The target is an XRE family transcriptional regulator from Alphaproteobacteria, possibly a single domain of the full protein. Its binding site spans several helices and their connecting loops, with an acidic stretch, several arginines and a partly hydrophobic patch.

Target sequence: MILRERIAKNLRRLRHATGLSQEELADRADVNRNYVGMLEREEHAATIDMLEKLAAVLEVDPIEFFRKDD

The starting binder is an antibody Fv: VH: EVQLVESGGGLVQPGGSLRLSCAASGFTFSKHFMNWVRQAPGKGLEWVGEIKSKVIDYTTHYAESVKGRFTISRDDSKNSLYLQMNSLKTEDTAVYYCARDFATDTDSEDDDLDKGPWGQGTTVTVSS VL: DIVMTQTPLSLSVTPGQPASISCKSSQSLVDGHGFIGLNWVLQKPGQSPQRLIYEVSYRLSGVPDRFSGSGSGTDFTLKISRVEAEDVGVYYCMQDRDGVTFGQGTKLEIK

The two are predicted to dock like this:
């Protein structure tokens, strides 16, 4: 799935820039503690509402999750 | 490697107090939420509570059975987790485990990789 | 609190035969984003507990594929397709949707 891979890569990059652990990001987004790790391993589909919650915590525009890499 | 070592268990009378410690090594302790879980003799597992990281203001949550009596704390500079148990009851008799990341699974060196086992446990006996 | 109820509480299985453990929650474990906070934990004799499965069906690394999880909502099942001697222990379902609670445990023995 092209979008799952793109979201996973961008999520990891954006999360690392904040210094948050996967569990810390999930907690701040008010989602299950495994959710961020599952997204980064491409094990779960993100909803649009979820991406907005994650983007708000990461302080980025949700479009960043869809950014093509280099 | 991840290691969790509990200590401070012992024999105590009902109404007494005891403080358990858990020494952590092999991972970045300050970034992880930490849990206490207990197991009474011949019984199943019971979650005691959780303390979150500094980023989440060290927020704690407790099982109903211990609310108001037990307090979880941590000292990130010492890589240590604590359980203060007050007003102990005979039903608090158990092996107490500290545990990291109950349900978190990570898979790379850039993530929260270290999935430790639970600690070995420390035994608390509350006897009248 | 969400109550987790396991059946059976004890199971005696001939090696090579399948085993199945049921877990029911008092409330739905599905959150508003479709995530299901249901896990399986094994405690082997004389050992501390270890996780087997998260998010209903995802095996942790090193867990054999003869273990499979399934279910939805409030009803969940752990299956072992061919029980081996090393599978002996107590199996717990565990919810992390709202706080953490364990089922009563199911003791698996070889007969």
């Amino acid at each position: 799935m092209i979008l799952r891979e793109r979201i996973a890569k961008n999520l990891r990059r954006l999360r690392h820039a904040t210094g948050l652990s996967q569990e810390e990001l999930a907690d701040r987004a008010d989602v299950n503690r495994n959710y961020v790790g599952m997204l980064e391993r491409e094990e779960h589909a993100a909803t649009i509402d979820m991406l907005e919650k994650l983007a708000a915590v990461l302080e980025v525009d949700p479009i960043e999750f869809f950014r093509k890499d280099d | 490697e991840v290691q969790l070592v509990e200590s401070g268990g012992g024999l105590v009378q009902p109404g007494g107090s005891l403080r358990l410690s858990c020494a952590a090594s092999g991972f970045t302790f300050s970034k992880h939420f930490m849990n206490w879980v207990r197991q009474a003799p011949g019984k199943g597992l019971e979650w005691v509570g959780e303390i979150k990281s500094k980023v989440i203001d060290y927020t704690t949550h407790y099982a109903e059975s211990v609310k108001g009596r037990f307090t979880i704390s941590r000292d990130d500079s010492k890589n240590s987790l604590y359980l203060q148990m007050n007003s102990l009851k005979t039903e608090d008799t158990a092996v107490y485990y500290c545990a990291r990341d109950f349900a978190t699974d990570t898979d790379s060196e850039d993530d929260d990789l270290d999935k430790g086992p639970w600690g070995q446990g420390t035994t608390v006996t509350v006897s009248s | 609190d969400i109550v987790m109820t396991q059946t059976p509480l004890s199971l005696s299985v001939t090696p090579g035969q399948p085993a199945s453990i049921s877990c029911k929650s008092s409330q739905s474990l599905v959150d508003g984003h479709g995530f299901i906070g249901l896990n399986w934990v094994l405690q082997k004799p004389g050992q501390s507990p270890q996780r087997l499965i998260y998010e209903v069906s995802y095996r942790l690394s090193g867990v054999p594929d003869r273990f499979s999880g399934s279910g939805s909502g409030t009803d969940f099942t752990l299956k072992i397709s061919r029980v081996e001697a090393e599978d002996v222990g107590v199996y717990y379902c565990m919810q992390d949707r709202d706080g953490v609670t364990f089922g009563q445990g199911t003791k698996l023995e070889i007969k």

Numbering is sequential along each chain rather than by an antibody scheme. Binder residues are labelled heavy or light, and all others belong to the target. All structures are computer models, and effects on binding are predicted from them, not measured.

At the start, heavy CDR-H1 and CDR-H2 cover the acidic Glu23, Glu24 and Asp27, while the light chain lies across Asn32, Tyr35, Met38 and Glu43. Each trial modifies the running best, initially this design, and is compared with it.

## Trial 1: heavy 33 and light 55

Swapping heavy Phe33 to Arg and light Glu55 to Trp is predicted to be tolerated, leaving the running best unchanged. The arginine trades packing on the acidic stretch for a salt bridge with Asp27, but sits near the positive target Arg33. The tryptophan reaches beyond Met38 to Tyr35 and His44. These gains and losses may cancel.

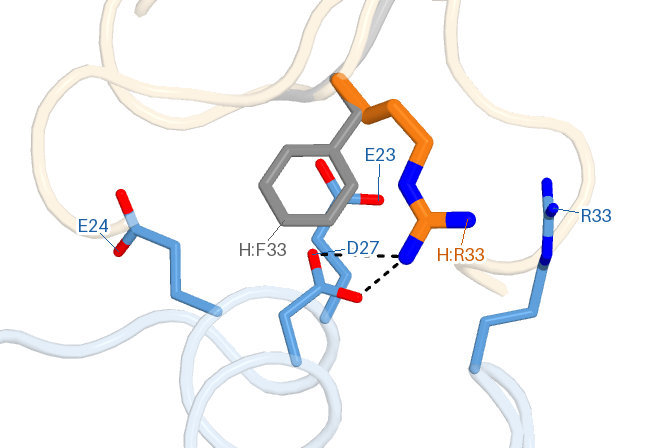
Heavy Phe33 to Arg beside Glu23, Glu24, Asp27 and Arg33, with the old side chain gray, the new one orange and target residues blue. Throughout, dashed lines are the polar contacts of just the one model drawn; the text counts only contacts that most of the models share.

## Trial 2: light 31 and 37

Light Asp31 to Asn with light Gly37 to Tyr is predicted to be neutral and is not kept. Both original CDR-L1 residues graze Asn32. The tyrosine now packs against it, but the asparagine makes no lasting contact, and light Phe35 slips off Met38.

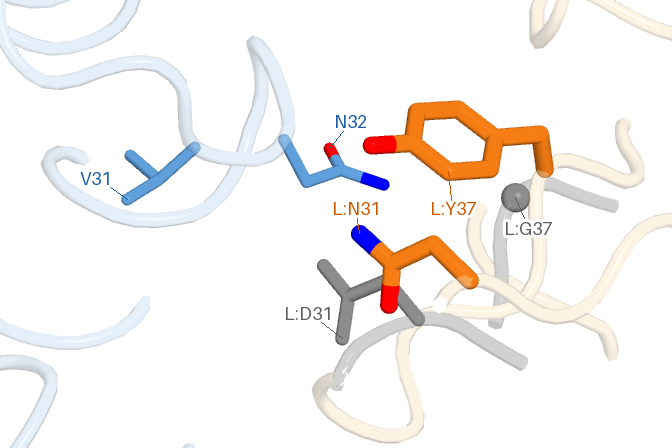
Light Gly37 to Tyr and light Asp31 to Asn, with target Val31 and Asn32.

## Trial 3: heavy 104

Heavy Thr104 to Val, in CDR-H3, is predicted to be advantageous and enters the running best. The threonine only brushes the target, whereas the valine's backbone hydrogen-bonds to Asn34 and Arg41. Nearby, heavy Thr106 gains bonds to Gln22 and Arg41, although bonds to Ser21 and Lys53 disappear elsewhere. Since valine's side chain cannot hydrogen-bond, it probably helps by changing how the loop sits.

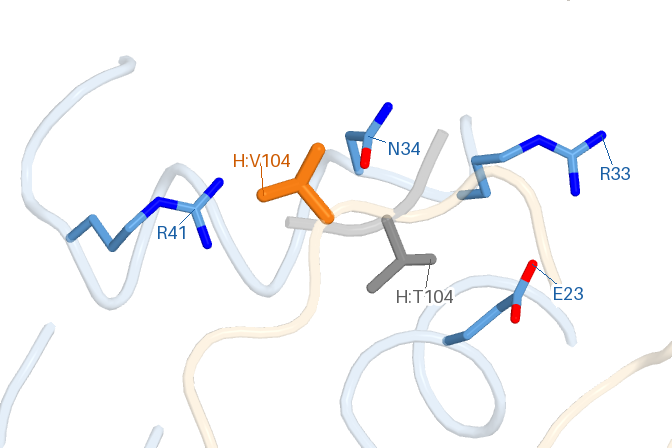
Heavy Thr104 to Val among target Glu23, Arg33, Asn34 and Arg41.

## Trial 4: heavy 105 and light 37

Heavy Asp105 to Ser and light Gly37 to Leu are predicted to be tolerated together, and neither is retained. Where the old residues scarcely reach the target, the serine hydrogen-bonds to Glu23 and the leucine rests on Asn32. Heavy-chain packing on Glu23, Arg28 and Arg33 is reduced elsewhere, perhaps offsetting these additions.

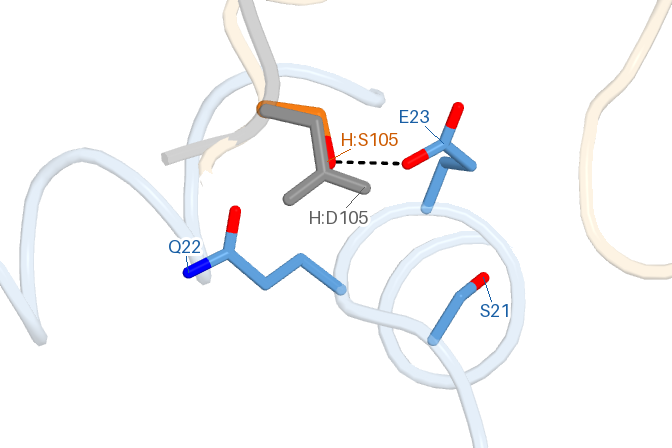
Heavy Asp105 to Ser near target Ser21, Gln22 and Glu23.

## Trial 5: heavy 33 and 104

Combining heavy Phe33 to Leu with heavy Val104 to Leu is predicted to be strongly damaging, so both are discarded. Heavy Leu33 fails to reproduce the ring's packing across Glu23, Glu24 and Asp27. Heavy Leu104 keeps its backbone bonds and leans on Arg41, but heavy Thr106 loses its bond to that arginine. Giving up the ring with no compensating salt bridge, unlike in trial 1, is a plausible cause, though either swap could be responsible.

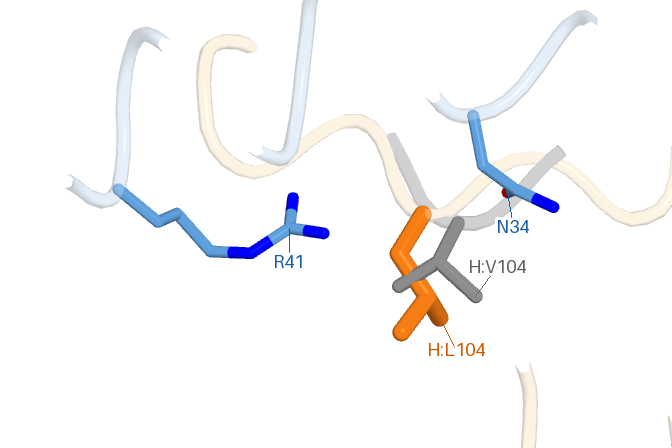
Heavy Val104 to Leu with target Asn34 and Arg41.

## Trial 6: heavy 55 and light 35

Heavy Val55 to Ala with light Phe35 to Met is predicted to be advantageous, and both swaps carry forward. The alanine gives up Leu20 but keeps its packing on Glu24 and its backbone bond to Arg28. The methionine preserves the ring's contacts with Asn32, Asn34, Tyr35 and Met38 and adds His44. A flexible side chain may fit this patch better, but its share is not isolated, and some light-chain hydrogen bonds are lost.

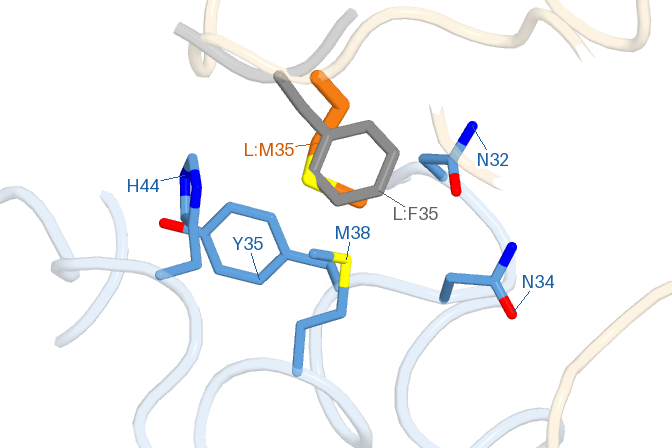
Light Phe35 to Met against target Asn32, Asn34, Tyr35, Met38 and His44.

## Trial 7: light 34

Light Gly34 to Tyr is predicted to be tolerated, without displacing the running best. The glycine skims His44, while the tyrosine packs on Thr47, and light His33 leaves Val31. CDR-L1 appears to have room for a ring here but little use for it.

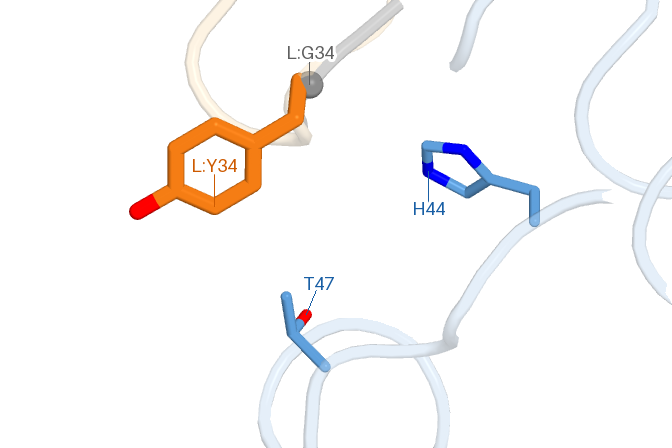
Light Gly34 to Tyr near target His44 and Thr47.

## Trial 8: light 30

The swap of light Val30 to Leu is predicted to be neutral, and valine stays. Neither side chain holds a consistent contact with the target, which probably explains why the extra carbon matters so little.

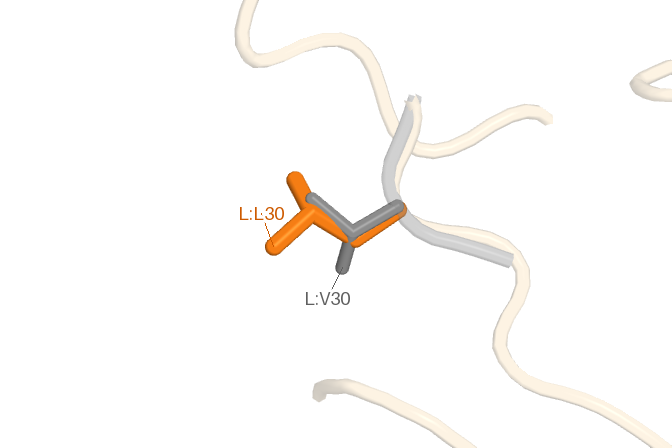
Light Val30 to Leu, with no target residue near enough to show.

## Trial 9: heavy 106 and light 37

Heavy Thr106 to Ser and light Gly37 to Ser are jointly predicted to be advantageous, giving a new running best. Heavy Ser106 keeps the threonine's contacts with Gln22 and Arg41. Light Ser37 adds a hydrogen bond to Asn32, light Glu55 gains bonds to Asn32 and Asn34, and heavy Asp107 settles against His16. A small hydroxyl side chain may suit Asn32 better than the bulkier tyrosine or leucine did, although each was tested with a different partner swap.

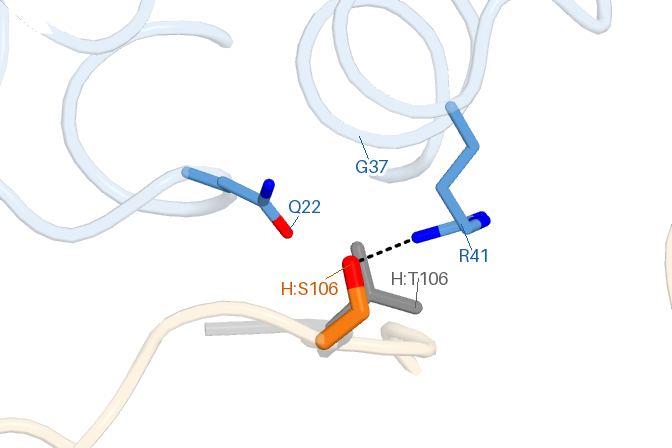
Heavy Thr106 to Ser with target Gln22, Gly37 and Arg41.

## Trial 10: heavy 31 and 105

Pairing heavy Lys31 to Pro with heavy Asp105 to Glu is predicted to be tolerated, and the running best stands. Proline loses the lysine's hydrogen bond to the Gly19 backbone. The longer glutamate packs on Gln22 and bonds to the Glu23 backbone, but also brings its negative charge near that acidic side chain.

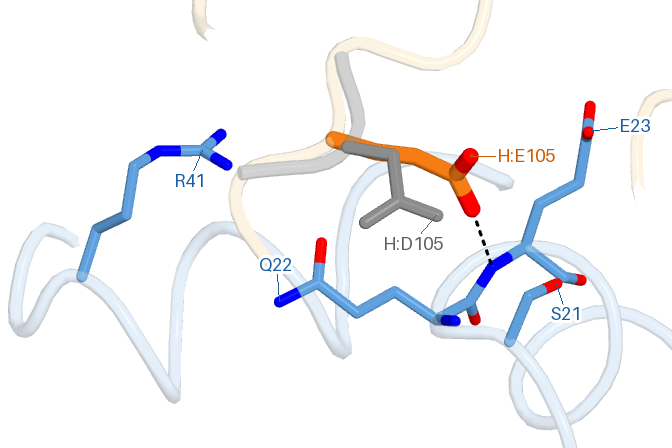
Heavy Asp105 to Glu among target Ser21, Gln22, Glu23 and Arg41.

## Trial 11: heavy 56 and light 33

Heavy Ile56 to Asn with light His33 to Tyr is predicted to be neutral and is set aside. The asparagine exchanges packing on Arg28 for hydrogen bonds to Asp27 and the Glu24 backbone. The tyrosine repeats the histidine's packing on Tyr35 and Met50 and its backbone bond to His44, so the rings seem interchangeable.

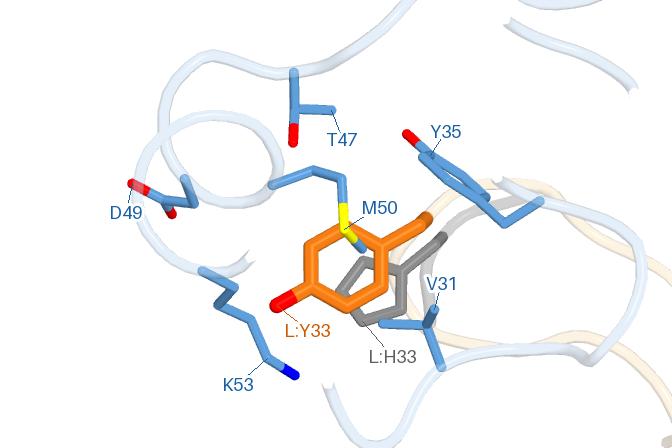
Light His33 to Tyr near target Val31, Tyr35, Thr47 and Met50.

## Trial 12: heavy 103 and 107

Together, heavy Ala103 to Tyr and heavy Asp107 to Ser are predicted to be damaging and are dropped. The aspartate forms salt bridges with Arg12 and Arg15 and a hydrogen bond to His16, none of which serine maintains. The tyrosine keeps target Arg33 but shifts from Glu23 to Asn34, and CDR-H3 loses hydrogen bonds to Arg41. Lost charge pairing is a likely cause, though the added bulk may also disturb the loop.

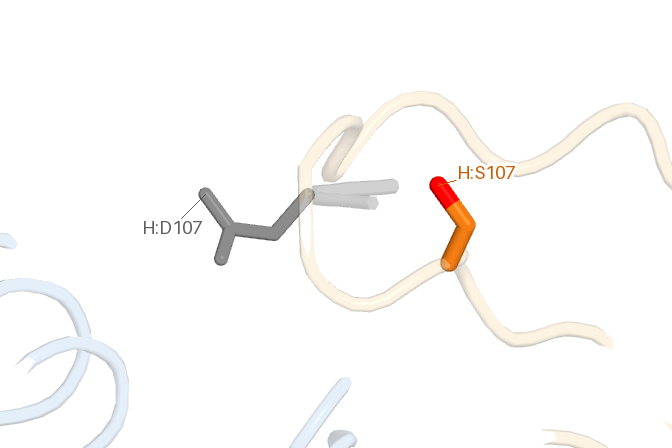
Heavy Asp107 to Ser, with the old binder overlaid on the new pose and no target residue near enough to show.

## Trial 13: heavy 53

On its own, heavy Ser53 to Tyr is predicted to be strongly damaging, so serine remains. This CDR-H2 serine packs on Glu24 and hydrogen-bonds to it. Tyrosine bonds to the Glu24 backbone instead, while heavy Phe33 and heavy Ala55 come away from that residue and heavy Lys31 releases Gly19. The ring seems to push its neighbours off the target.

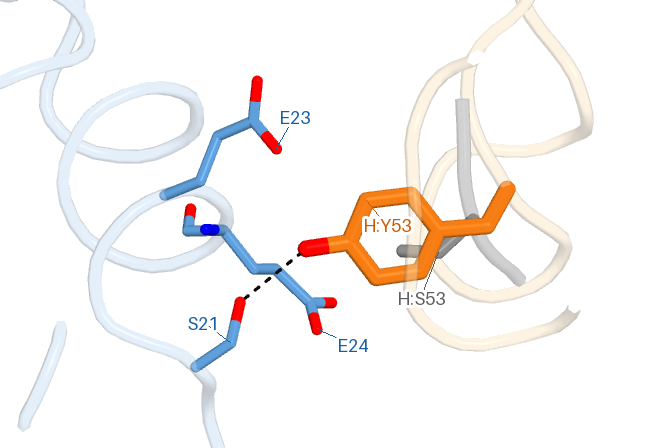
Heavy Ser53 to Tyr beside target Ser21, Glu23 and Glu24.

## Trial 14: heavy 101 and light 33

Heavy Asp101 to Gly with light His33 to Asp is predicted to be advantageous, and both join the running best. Glycine removes a negative charge close to Glu23. Light Asp33 still packs on Tyr35 and Met50, and trades the bond to His44 for one to the Asn32 backbone. Light Asp31 also gains a bond to Asn32, as does the light Asp96 backbone to target Arg33. Reduced repulsion, the new bonds or both could account for the gain.

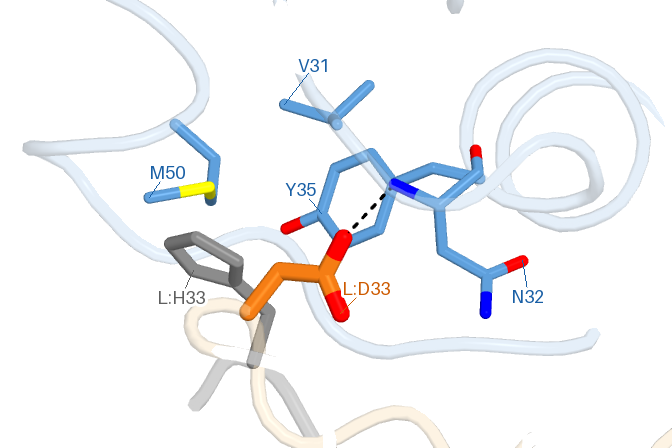
Light His33 to Asp with target Val31, Asn32, Tyr35 and Met50.

## Trial 15: heavy 31 and 105

Swapping heavy Lys31 to Arg and heavy Asp105 to Ile is predicted to be tolerated, but neither is adopted. The arginine rests on Ser21, loses the lysine's bonds to Gly19 and Ser21, and approaches the like-charged Arg15. New packing of the isoleucine on Glu23 may compensate.

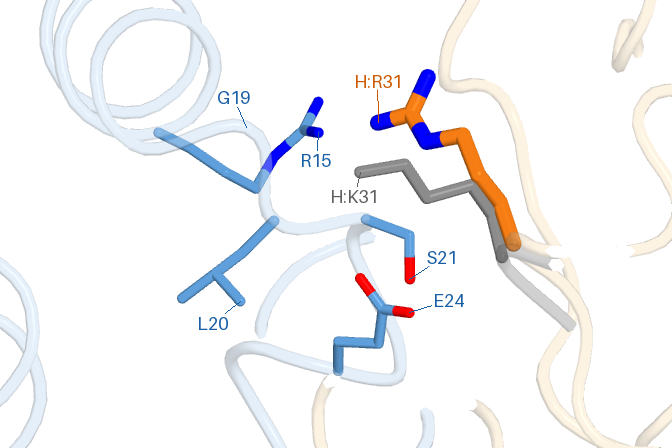
Heavy Lys31 to Arg near target Arg15, Gly19, Leu20, Ser21 and Glu24.

## Trial 16: heavy 53

Heavy Ser53 to Arg is predicted to be damaging and is rejected. A salt bridge with Glu24 replaces the serine's hydrogen bond, yet heavy Lys31 loses its bonds to Gly19 and Ser21, and heavy Ala55 leaves Glu24. As with tyrosine, bulk appears to dislodge the neighbours, although the complementary charge may soften the cost.

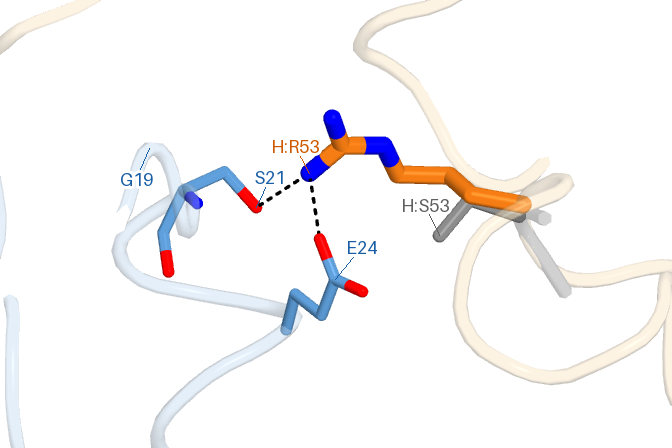
Heavy Ser53 to Arg beside target Gly19, Ser21 and Glu24.

## Trial 17: light 31

Light Asp31 to Asn, now tested alone, is predicted to be neutral, and aspartate stays. The hydrogen bond to Asn32 fades to a glancing contact, suggesting that this bond contributes little by itself.

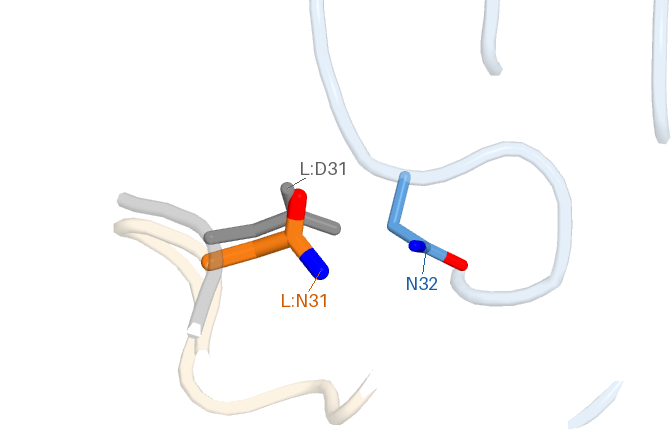
Light Asp31 to Asn with target Asn32.

## The overall best design

The overall best is the design from trial 14: VH: EVQLVESGGGLVQPGGSLRLSCAASGFTFSKHFMNWVRQAPGKGLEWVGEIKSKAIDYTTHYAESVKGRFTISRDDSKNSLYLQMNSLKTEDTAVYYCARGFAVDSDSEDDDLDKGPWGQGTTVTVSS VL: DIVMTQTPLSLSVTPGQPASISCKSSQSLVDGDGMISLNWVLQKPGQSPQRLIYEVSYRLSGVPDRFSGSGSGTDFTLKISRVEAEDVGVYYCMQDRDGVTFGQGTKLEIK

It carries heavy Val55 to Ala, heavy Asp101 to Gly, heavy Thr104 to Val and heavy Thr106 to Ser, together with light His33 to Asp, light Phe35 to Met and light Gly37 to Ser. It is predicted to be far better than the start, and its interface is modelled with confidence.

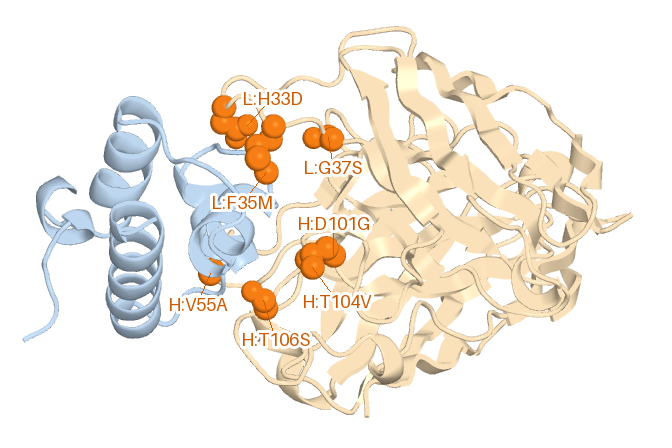
The final complex, with the target pale blue, the binder pale orange and side chains that differ from the start as orange spheres.

## What this target wants from a binder

Along Glu23, Glu24 and Asp27, the predictions favor a close fit, with the ring of heavy Phe33 lying across the helix, heavy Lys52 pairing with Asp27, and small heavy Ser53 bonding to Glu24. In CDR-H3, they favor heavy Val104, the only swap shown to help alone, whose backbone meets Asn34 and Arg41. The preferred loop also has a hydroxyl at heavy 106, an acid at heavy 107 facing Arg12 and Arg15, and no charge at heavy 101.

On the light chain, the favored combination places flexible, hydrophobic light Met35 over Tyr35 and Met38, with short polar side chains at light 33 and 37 bonding to Asn32. Light Tyr54 and light Tyr58, never varied, cover Met38 and Glu43.

The predictions argue most directly against bulk at heavy 53, even with a complementary charge. Paired swaps also caution against combining leucines at heavy 33 and 104, and against removing the acid at heavy 107 while enlarging heavy 103. Heavy 31, 56 and 105 and light 30, 31 and 34 accept the swaps tried without predicted gain. Overall, the predictions favor modest swaps that preserve the core contacts of the surrounding loops.